# Designing a minibinder against the curlin subunit CsgB

The starting design is an 80-residue minibinder modelled against CsgB from Halomonadaceae.

Target: MKLNITATKRSALMAALLTATLSVSLTINADSNRVEQFSKQAAAQQHQGNYSIIAQIGNNNRTNVSQSASYQAGNFSSIYQLGNYNTATVTQIGGNNVSNISQIGRNHKADITQSGSASRQLNSYVRQLGNRSDVQISQSGSGYRVISVEQQAFSSNARPVTVETY

Starting binder: MLILELTPDGQSIRIMSDDPGKPLALDVEFPEKFNIKQGPVYEIDDQYGILIRDLDGNYISVTFDLDEDEAESLKAFIEE

Modelled complex:
Amino acid sequence: MKLNITATKRSALMAALLTATLSVSLTINADSNRVEQFSKQAAAQQHQGNYSIIAQIGNNNRTNVSQSASYQAGNFSSIYQLGNYNTATVTQIGGNNVSNISQIGRNHKADITQSGSASRQLNSYVRQLGNRSDVQISQSGSGYRVISVEQQAFSSNARPVTVETY
Amino acid sequence: MLILELTPDGQSIRIMSDDPGKPLALDVEFPEKFNIKQGPVYEIDDQYGILIRDLDGNYISVTFDLDEDEAESLKAFIEE
């Protein structure tokens, strides 16, 4: 009769509150955190524009987002940094690019470059836990549309993970 | 079809595609003191990829929207 599914829905609501704002930067404990954003739309009447959601919790986190939409398609990025000295860079060109970066810990570096098009959506996902994970994704061309990299690194001997599609 | 090989220095796996319509270049480096024979484990729902882990809980997981032939190439490499 009664289902406790409502408890899981309320947990999803908390997550939705953190992601519900469009083109918004949220910085908590803002000492030395930095966000740099650049957004270019192809035409004023195109409303599939660029969207970014950035949340930084901790100190000395840096995010750089550059998004260039096409006439028919925009870009979406979501960046979550929890900890210190994390760096995230997203460059999206051509529209129809989706990226998500989650960095939890210290000294992580993520760099996503996507060159999508109106007819081809590209998705890249990065999740980094621990310390000193370095992930670089360059995604373009007609090949693989979805790339996901997750690294849990708790030592200083982690090396970069690089992925390039053409 | 995917082509998988160890790099010449033996410290990473290089993954490439022989399909000219789907060029891919991937390097996944192992931790400096990682024993490769305990490494590649493939376990990814809804996507296919490579999972490299050590005994201390460190790991790297890279997944793609592979087709079945590409997934079989990856599984064959891991089982060797």
């Amino acid at each position: 009769m009664k289902l406790n599914i409502t408890a899981t829905k309320r947990s999803a609501l908390m997550a939705a509150l953190l992601t519900a704002t469009l083109s918004v930067s949220l910085t908590i404990n803002a000492d030395s955190n930095r966000v740099e954003q650049f957004s270019k739309q192809a035409a004023a009447q195109q409303h599939q524009g660029n969207y970014s959601i950035i949340a930084q919790i901790g100190n000395n986190n840096r995010t750089n987002v550059s998004q260039s939409a096409s006439y028919q398609a925009g870009n979406f990025s979501s960046i979550y940094q929890l900890g210190n000295y994390n760096t995230a860079t997203v460059t999206q060109i051509g529209g129809n690019n989706v990226s998500n970066i989650s960095q939890i810990g210290r000294n992580h570096k993520a760099d996503i470059t996507q060159s999508g098009s109106a007819s081809r959506q590209l998705n890249s996902y990065v999740r980094q836990l621990g310390n000193r994970s370095d992930v670089q994704i360059s995604q373009s061309g007609s090949g693989y549309r979805v790339i996901s990299v997750e690294q849990q690194a708790f030592s200083s001997n982690a090396r970069p993970v690089t992925v390039e599609t053409y | 079809m995917l082509i998988l090989e160890l790099t010449p220095d033996g410290q990473s796996i290089r993954i490439m595609s022989d399909d000219p319509g789907k060029p891919l270049a991937l390097d996944v480096e192992f931790p400096e003191k990682f024993n490769i024979k305990q490494g590649p484990v493939y376990e990814i729902d809804d996507q296919y990829g490579i999972l490299i882990r050590d005994l201390d809980g460190n790991y790297i997981s890279v997944t793609f929207d592979l087709d079945e032939d590409e997934a079989e190439s990856l599984k064959a490499f891991i089982e060797e």

Below, residues numbered up to 80 are the binder's, and higher numbers are the target's. The binder pairs with the target's strands through backbone hydrogen bonds: residues 23–27 run along Thr162–Tyr166, and residues 59–65 along Val146–Gln152. Leu26, Ile60, Val62 and Phe64 meet nonpolar target side chains, while Lys22, Leu24 and Glu70 gather around Tyr144 in a target loop.

All structures and effects here are computed predictions, judged at the interface, rather than measurements. Each variant is compared with the template, the best design so far, which stays the same unless a replacement is stated.

## Lysine in place of Glu70

Problem: What does reversing this charge in the binder's helix do?

Solution: The change is predicted to weaken binding. Glu70 hydrogen-bonds to Tyr144 and packs against it, whereas the variant cannot be placed reliably. Lysine's charged tip cannot accept a hydrogen bond, which may be the difficulty.

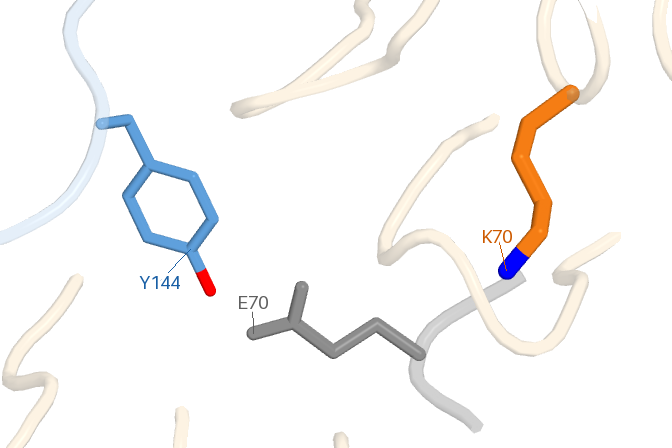
Lysine in place of Glu70 near Tyr144, overlaid on the earlier pose, with the old side chain gray, the new one orange and target residues blue. The close-ups each come from a single predicted structure, whose polar contacts are dashed; a bond that most other predictions lack is treated as absent in the text.

## Methionine in place of Gln11, glutamine in place of Lys22

Problem: How do these loop changes fare together?

Solution: They are predicted to weaken binding greatly, and the pose becomes uncertain. Gln11 has no consistent target contact, while Lys22 lies against Gly143 and Tyr144. That makes position 22 the likelier cause, though neither change is isolated.

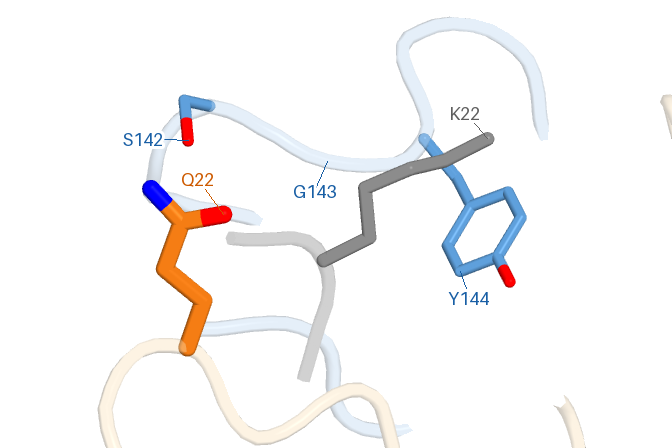
Glutamine in place of Lys22, overlaid on the earlier pose beside Ser142, Gly143 and Tyr144.

## Arginine in place of both Lys22 and Pro23

Problem: What follows from adjacent arginines where a loop enters a strand?

Solution: The pair is predicted to strengthen binding and enters the template. Arg22 keeps lysine's packing and adds a hydrogen bond to the Gly143 backbone, a natural partner for its guanidinium group. Arg23 retains proline's contacts with Tyr166. Gly21 also gains a backbone bond to Gly143, and Gln47 reaches Val146. A better-anchored loop is plausible, but the credit cannot be divided.

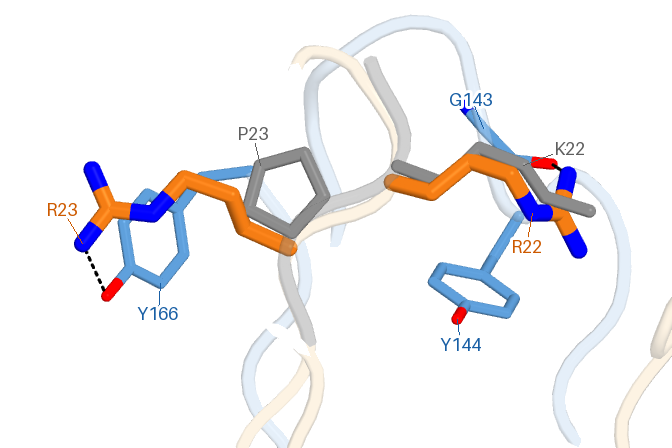
Arginine in place of Lys22 and Pro23, with Gly143, Tyr144 and Tyr166.

## Phenylalanine in place of Tyr59

Problem: Does this strand residue's hydroxyl matter?

Solution: Removing it is predicted to weaken binding. The ring still packs on Glu150 and Gln152, and the backbone pairing survives, but the hydrogen bond to Glu150 disappears. That carboxylate appears to want a donor.

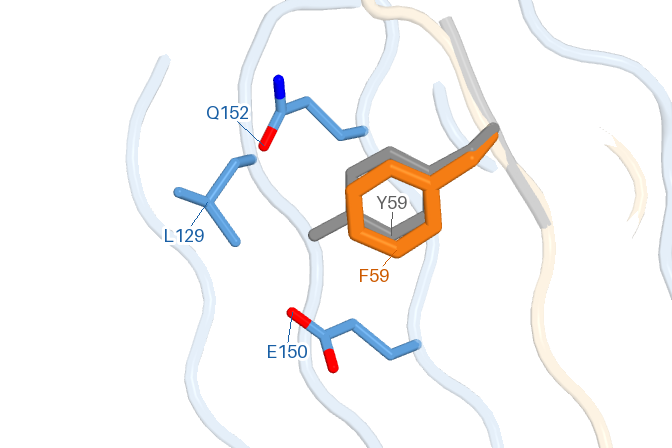
Phenylalanine in place of Tyr59, with Leu129, Glu150 and Gln152.

## Alanine in place of Arg22

Problem: What happens when this side chain shrinks to a methyl group?

Solution: Predicted binding weakens sharply, with no dependable pose. Alanine probably cannot reproduce arginine's packing on Gly143 and Tyr144, and its side chain offers Gly143 no hydrogen bond.

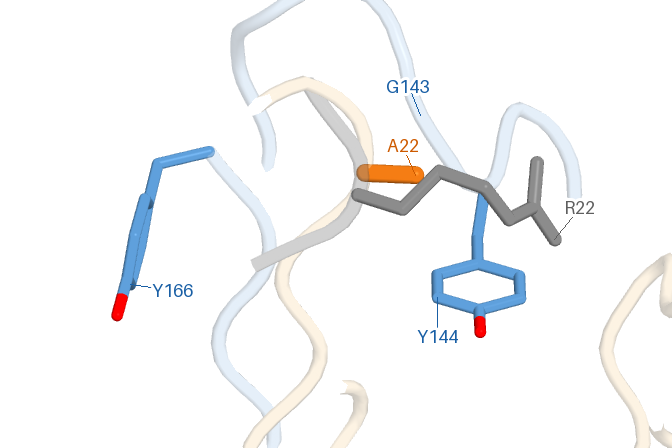
Alanine in place of Arg22, with Gly143, Tyr144 and Tyr166.

## Proline in place of Glu29

Problem: How does a rigid ring compare with an acid in this strand?

Solution: Proline is predicted to strengthen binding and is carried forward. Glu29 packs on Arg159, though in this template it lacks the starting design's salt bridge. Proline touches Arg159, Pro160 and Val161, suggesting that compact nonpolar packing suits this spot better than charge.

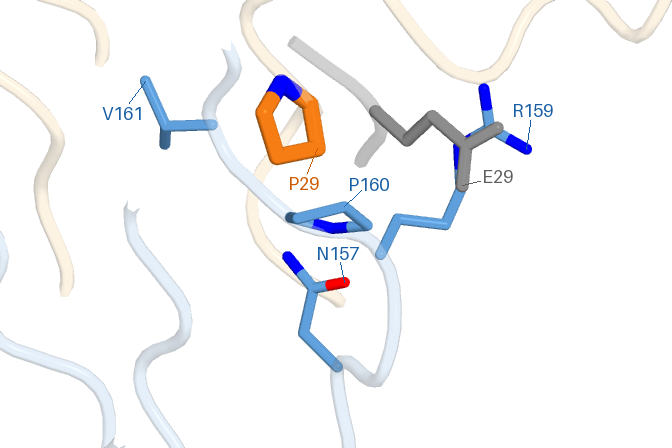
Proline in place of Glu29, with Asn157, Arg159, Pro160 and Val161.

## Tryptophan in place of Arg23, phenylalanine in place of Leu26

Problem: What do aromatic rings do along this strand?

Solution: Together they are predicted to weaken binding markedly. Trp23 adds packing on Glu164, Phe26 still meets Val163, Asn58 reaches Phe154, and Asp65 gains a salt bridge to Arg145. However, backbone hydrogen bonds from Gly21 to Gly143 and Gly57 to Gln152 vanish. The extra bulk may disturb the fit at both ends of the interface.

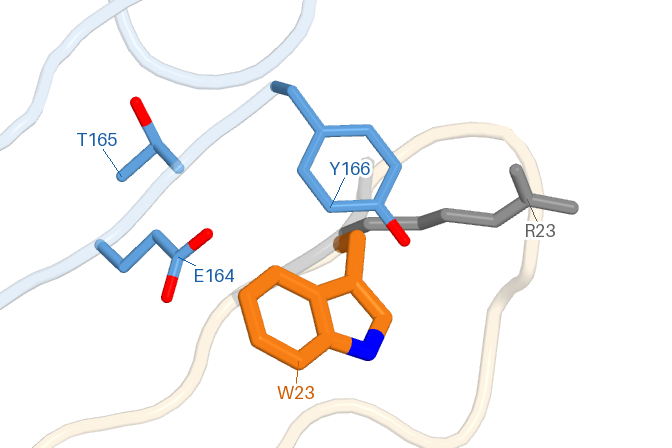
Tryptophan in place of Arg23, with Glu164, Thr165 and Tyr166.

## Isoleucine in place of Leu2, glutamate in place of Pro29, lysine in place of Glu32, leucine in place of Phe64

Problem: What is the net effect of these scattered changes?

Solution: The set is predicted to weaken binding severely, leaving the pose unresolved. In the template, Leu2 grazes Tyr144, Pro29 covers Arg159–Val161, Glu32 hydrogen-bonds to Ser155, and Phe64 packs on Tyr144 and Ile147. Restoring Glu29 undoes an earlier gain, but no single change can be blamed.

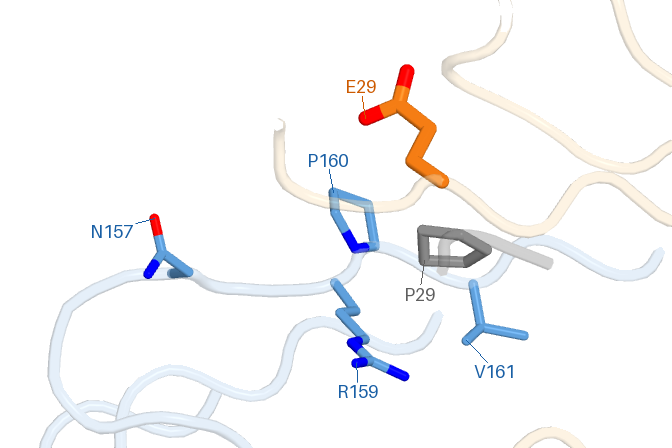
Glutamate in place of Pro29, with Asn157, Arg159, Pro160 and Val161.

## Isoleucine in place of Arg23, glutamine in place of Ile60

Problem: What if one pairing strand becomes less polar and the other more so?

Solution: Much weaker binding is predicted. Ile23 keeps the Tyr166 contacts, while Gln60 hydrogen-bonds to Gln151 but gives up isoleucine's packing on Val161. The binder shifts, and Arg22 loses a backbone bond to Tyr144. The polar bond may be a poor trade for nonpolar packing, although position 23 could contribute.

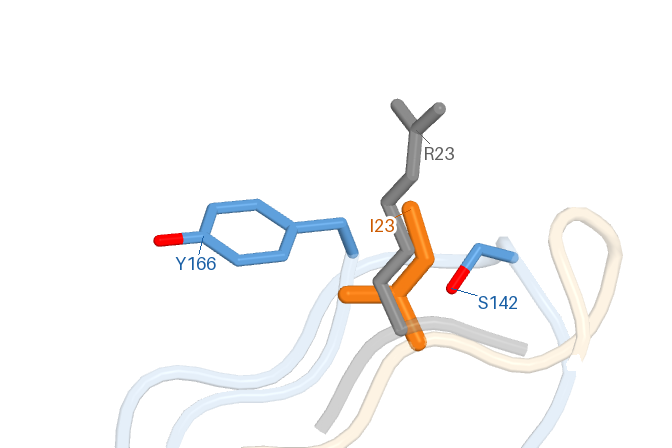
Isoleucine in place of Arg23, with Ser142 and Tyr166.

## Glycine in place of Gln11

Problem: What does removing this loop side chain do?

Solution: Predicted binding is essentially unchanged. Gln11 now rests on Arg159, which glycine only brushes, and Asn58 gains contact with Phe154. The glutamine's packing seems dispensable here.

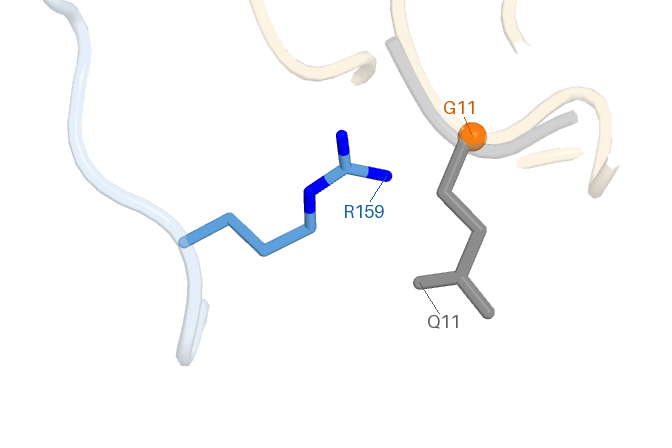
Glycine in place of Gln11, beside Arg159.

## Leucine in place of Phe64

Problem: How does this strand change behave alone?

Solution: It is predicted to strengthen binding and joins the template. Both side chains pack on Tyr144 and Ile147, so the contacts do not explain the gain; the smaller leucine may simply fit more easily. Its earlier appearance in an unfavorable set conceals a useful change.

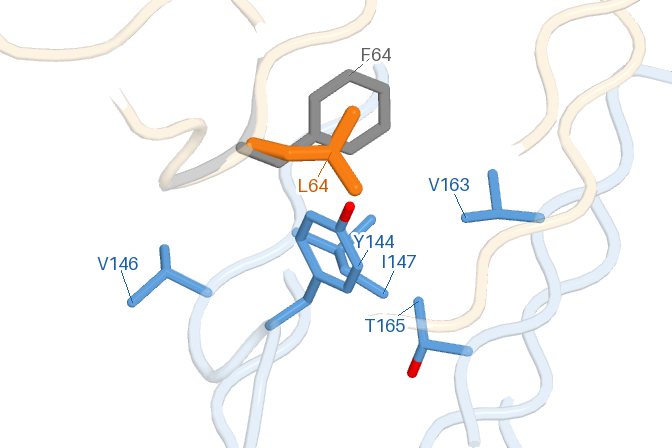
Leucine in place of Phe64, with Tyr144, Val146, Ile147, Val163 and Thr165.

## Glutamate in place of Asp27, glutamine in place of Glu70

Problem: What comes of lengthening one acid and neutralizing another?

Solution: The pair leaves predicted binding about level. Glu27 keeps the backbone pairing with Thr162 and adds a salt bridge to Arg159, while Gln11 loses a hydrogen bond to that arginine. Gln70 still hydrogen-bonds to Tyr144 but no longer packs on it. Gains and losses may cancel.

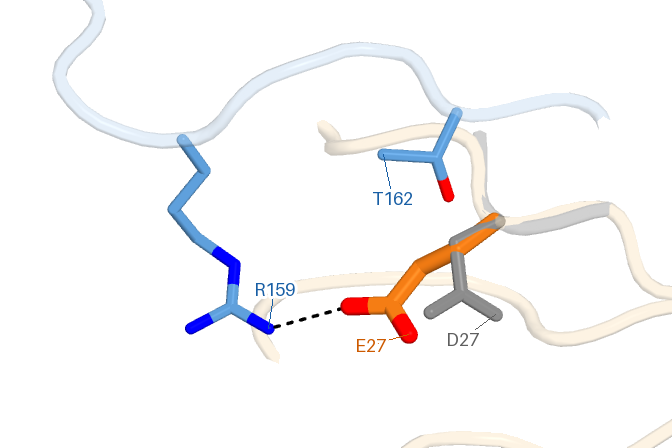
Glutamate in place of Asp27, with Arg159 and Thr162.

## Tyrosine in place of both Val62 and Asp65

Problem: How does this pairing strand respond to larger side chains?

Solution: The tyrosines are predicted to weaken binding drastically, and no trustworthy pose emerges. Val62 packs on Val149, and Asp65 hydrogen-bonds to the backbone of Arg145 and Val146. Crowding, loss of aspartate's bonds, or both could be responsible.

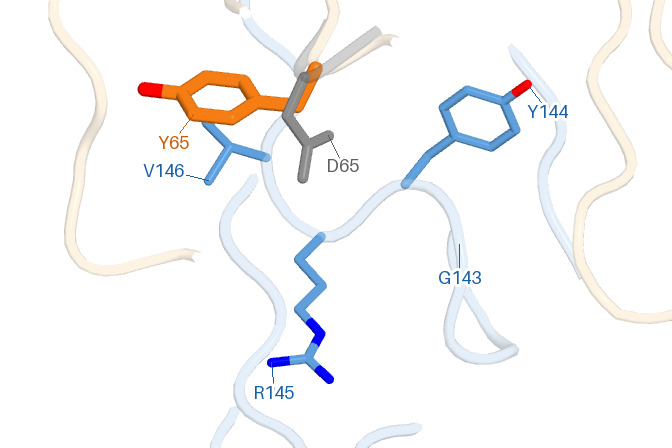
Tyrosine in place of Asp65, with Gly143, Tyr144, Arg145 and Val146.

## Leucine in place of Phe30, glutamate in place of Tyr42, serine in place of Gly49, isoleucine in place of Val62

Problem: How do these loop and strand changes combine?

Solution: The combination is predicted to strengthen binding and becomes the template. Ile62 meets Val149 as valine does, Leu30 newly grazes Phe154, and positions 42 and 49 still lack consistent target contact. Pro31, Ile52 and Asp54 now pack on Phe154. Enclosing that ring may outweigh the loss of hydrogen bonds from Gly57 to Gln152 and Asn58 to Phe154, and of Leu64's contact with Tyr144. Which change drives this is unknown.

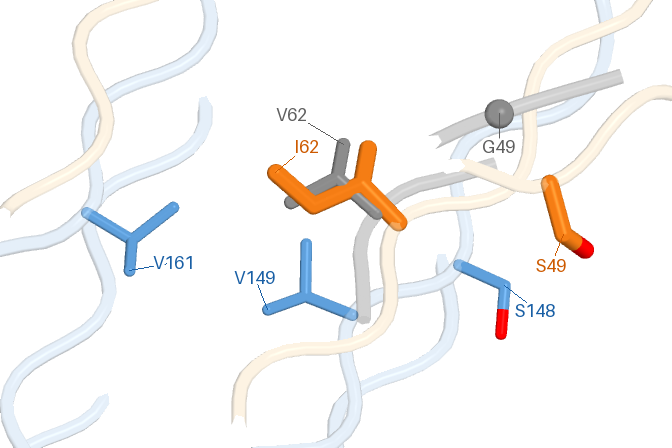
Isoleucine in place of Val62 and serine in place of Gly49, with Ser148, Val149 and Val161.

## Glutamate in place of Asp69

Problem: Does a longer acid matter at this helix position?

Solution: No appreciable change in binding is predicted. The charge is conserved, and neither side chain consistently touches the target.

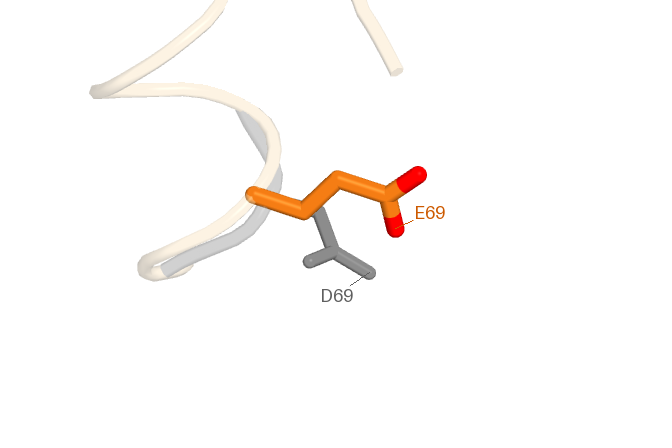
Glutamate in place of Asp69, with no target residue close enough to draw.

## Glycine in place of Gln11, lysine in place of Glu43

Problem: What happens when this glycine accompanies a charge reversal in another loop?

Solution: The variant is predicted to weaken binding. Gly11 trades packing on Arg159 for a backbone bond, and Gly57 regains its bond to Gln152, but Pro31, Ile52 and Asp54 all leave Phe154. Position 43 has no consistent target contact either way. Since glycine alone is neutral in an earlier template, lysine may act indirectly, or the new background may matter.

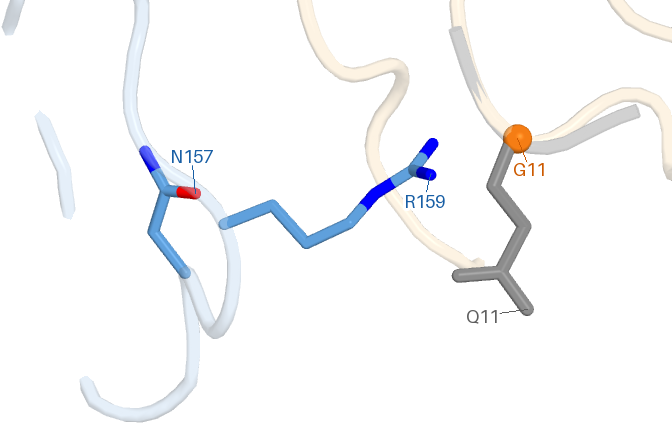
Glycine in place of Gln11, with Asn157 and Arg159.

## Asparagine in place of Ile60, arginine in place of Ser61

Problem: What do these polar side chains bring to the strand?

Solution: They are predicted to weaken binding. Asn60 hydrogen-bonds to Gln151 and still touches Val161, and Arg61 adds a salt bridge to Glu150. Yet positions 60 and 52 lose Phe154, and Asn58 loses Gln152. As with Gln60, new polar bonds seem not to repay lost packing, though neither change is isolated.

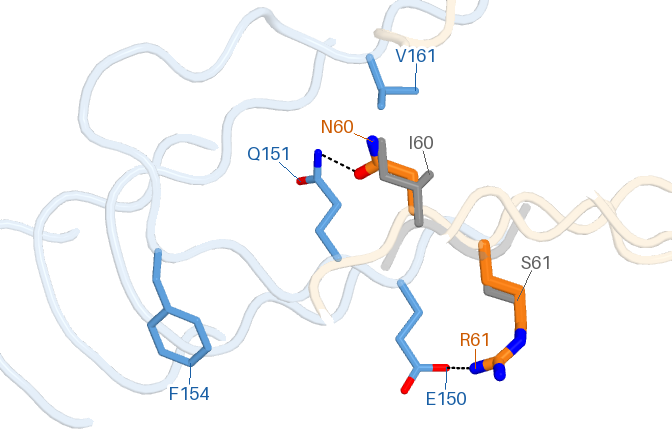
Asparagine in place of Ile60 and arginine in place of Ser61, with Glu150, Gln151, Phe154 and Val161.

## Aspartate in place of Glu70

Problem: Does the length of this acid matter?

Solution: Shortening it is predicted to weaken binding. Aspartate keeps the hydrogen bond to Tyr144 but loses the packing. Gln70 also loses that packing, in a neutral pair, so the shorter reach may matter more than the missing contact.

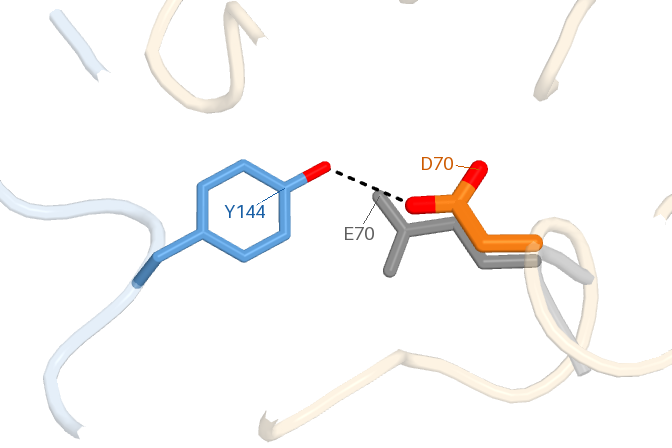
Aspartate in place of Glu70, beside Tyr144.

## The final design

The best design carries Arg22, Arg23, Pro29, Leu30, Glu42, Ser49, Ile62 and Leu64. It is predicted to bind far more strongly than the start, with a confidently modelled interface.

Final binder: MLILELTPDGQSIRIMSDDPGRRLALDVPLPEKFNIKQGPVEEIDDQYSILIRDLDGNYISITLDLDEDEAESLKAFIEE

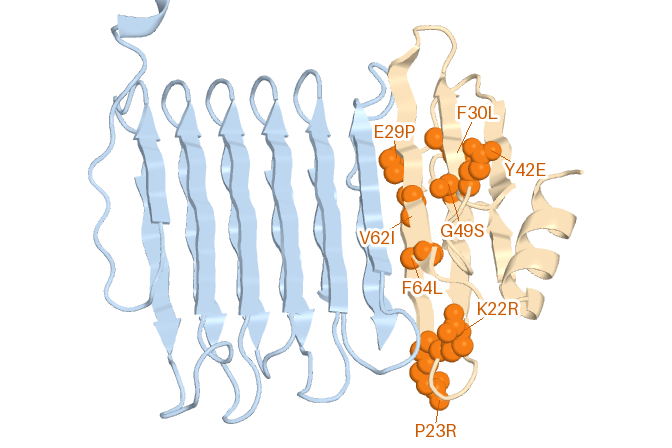
The final complex, with the target pale blue, the binder pale orange and side chains that differ from the start as orange spheres.

## What this target wants

The predictions favor a binder that pairs backbone to backbone with both target strands, through residues 23–27 and 59–63, and lines them with moderately sized nonpolar side chains: Leu26 on Val163, Pro29 on Pro160 and Val161, Ile62 on Val149, and Leu64 on Ile147. They also favor surrounding Phe154 with Pro31, Ile52, Asp54 and Ile60.

The preferred polar groups are specific: a long, basic residue at 22 beside Gly143, tyrosine's hydroxyl at 59 for Glu150, and a hydrogen-bond acceptor of glutamate's length at 70 for Tyr144. Asp65 holds the target's backbone nearby.

The predictions disfavor trimming position 22, removing the hydroxyl at 59, and putting lysine or aspartate at 70. On evidence from combined changes only, they also disfavor polar residues at 60 and bulky aromatics at 23, 26, 62 and 65. An added hydrogen bond or salt bridge appears to offer little when it costs existing packing or backbone bonds.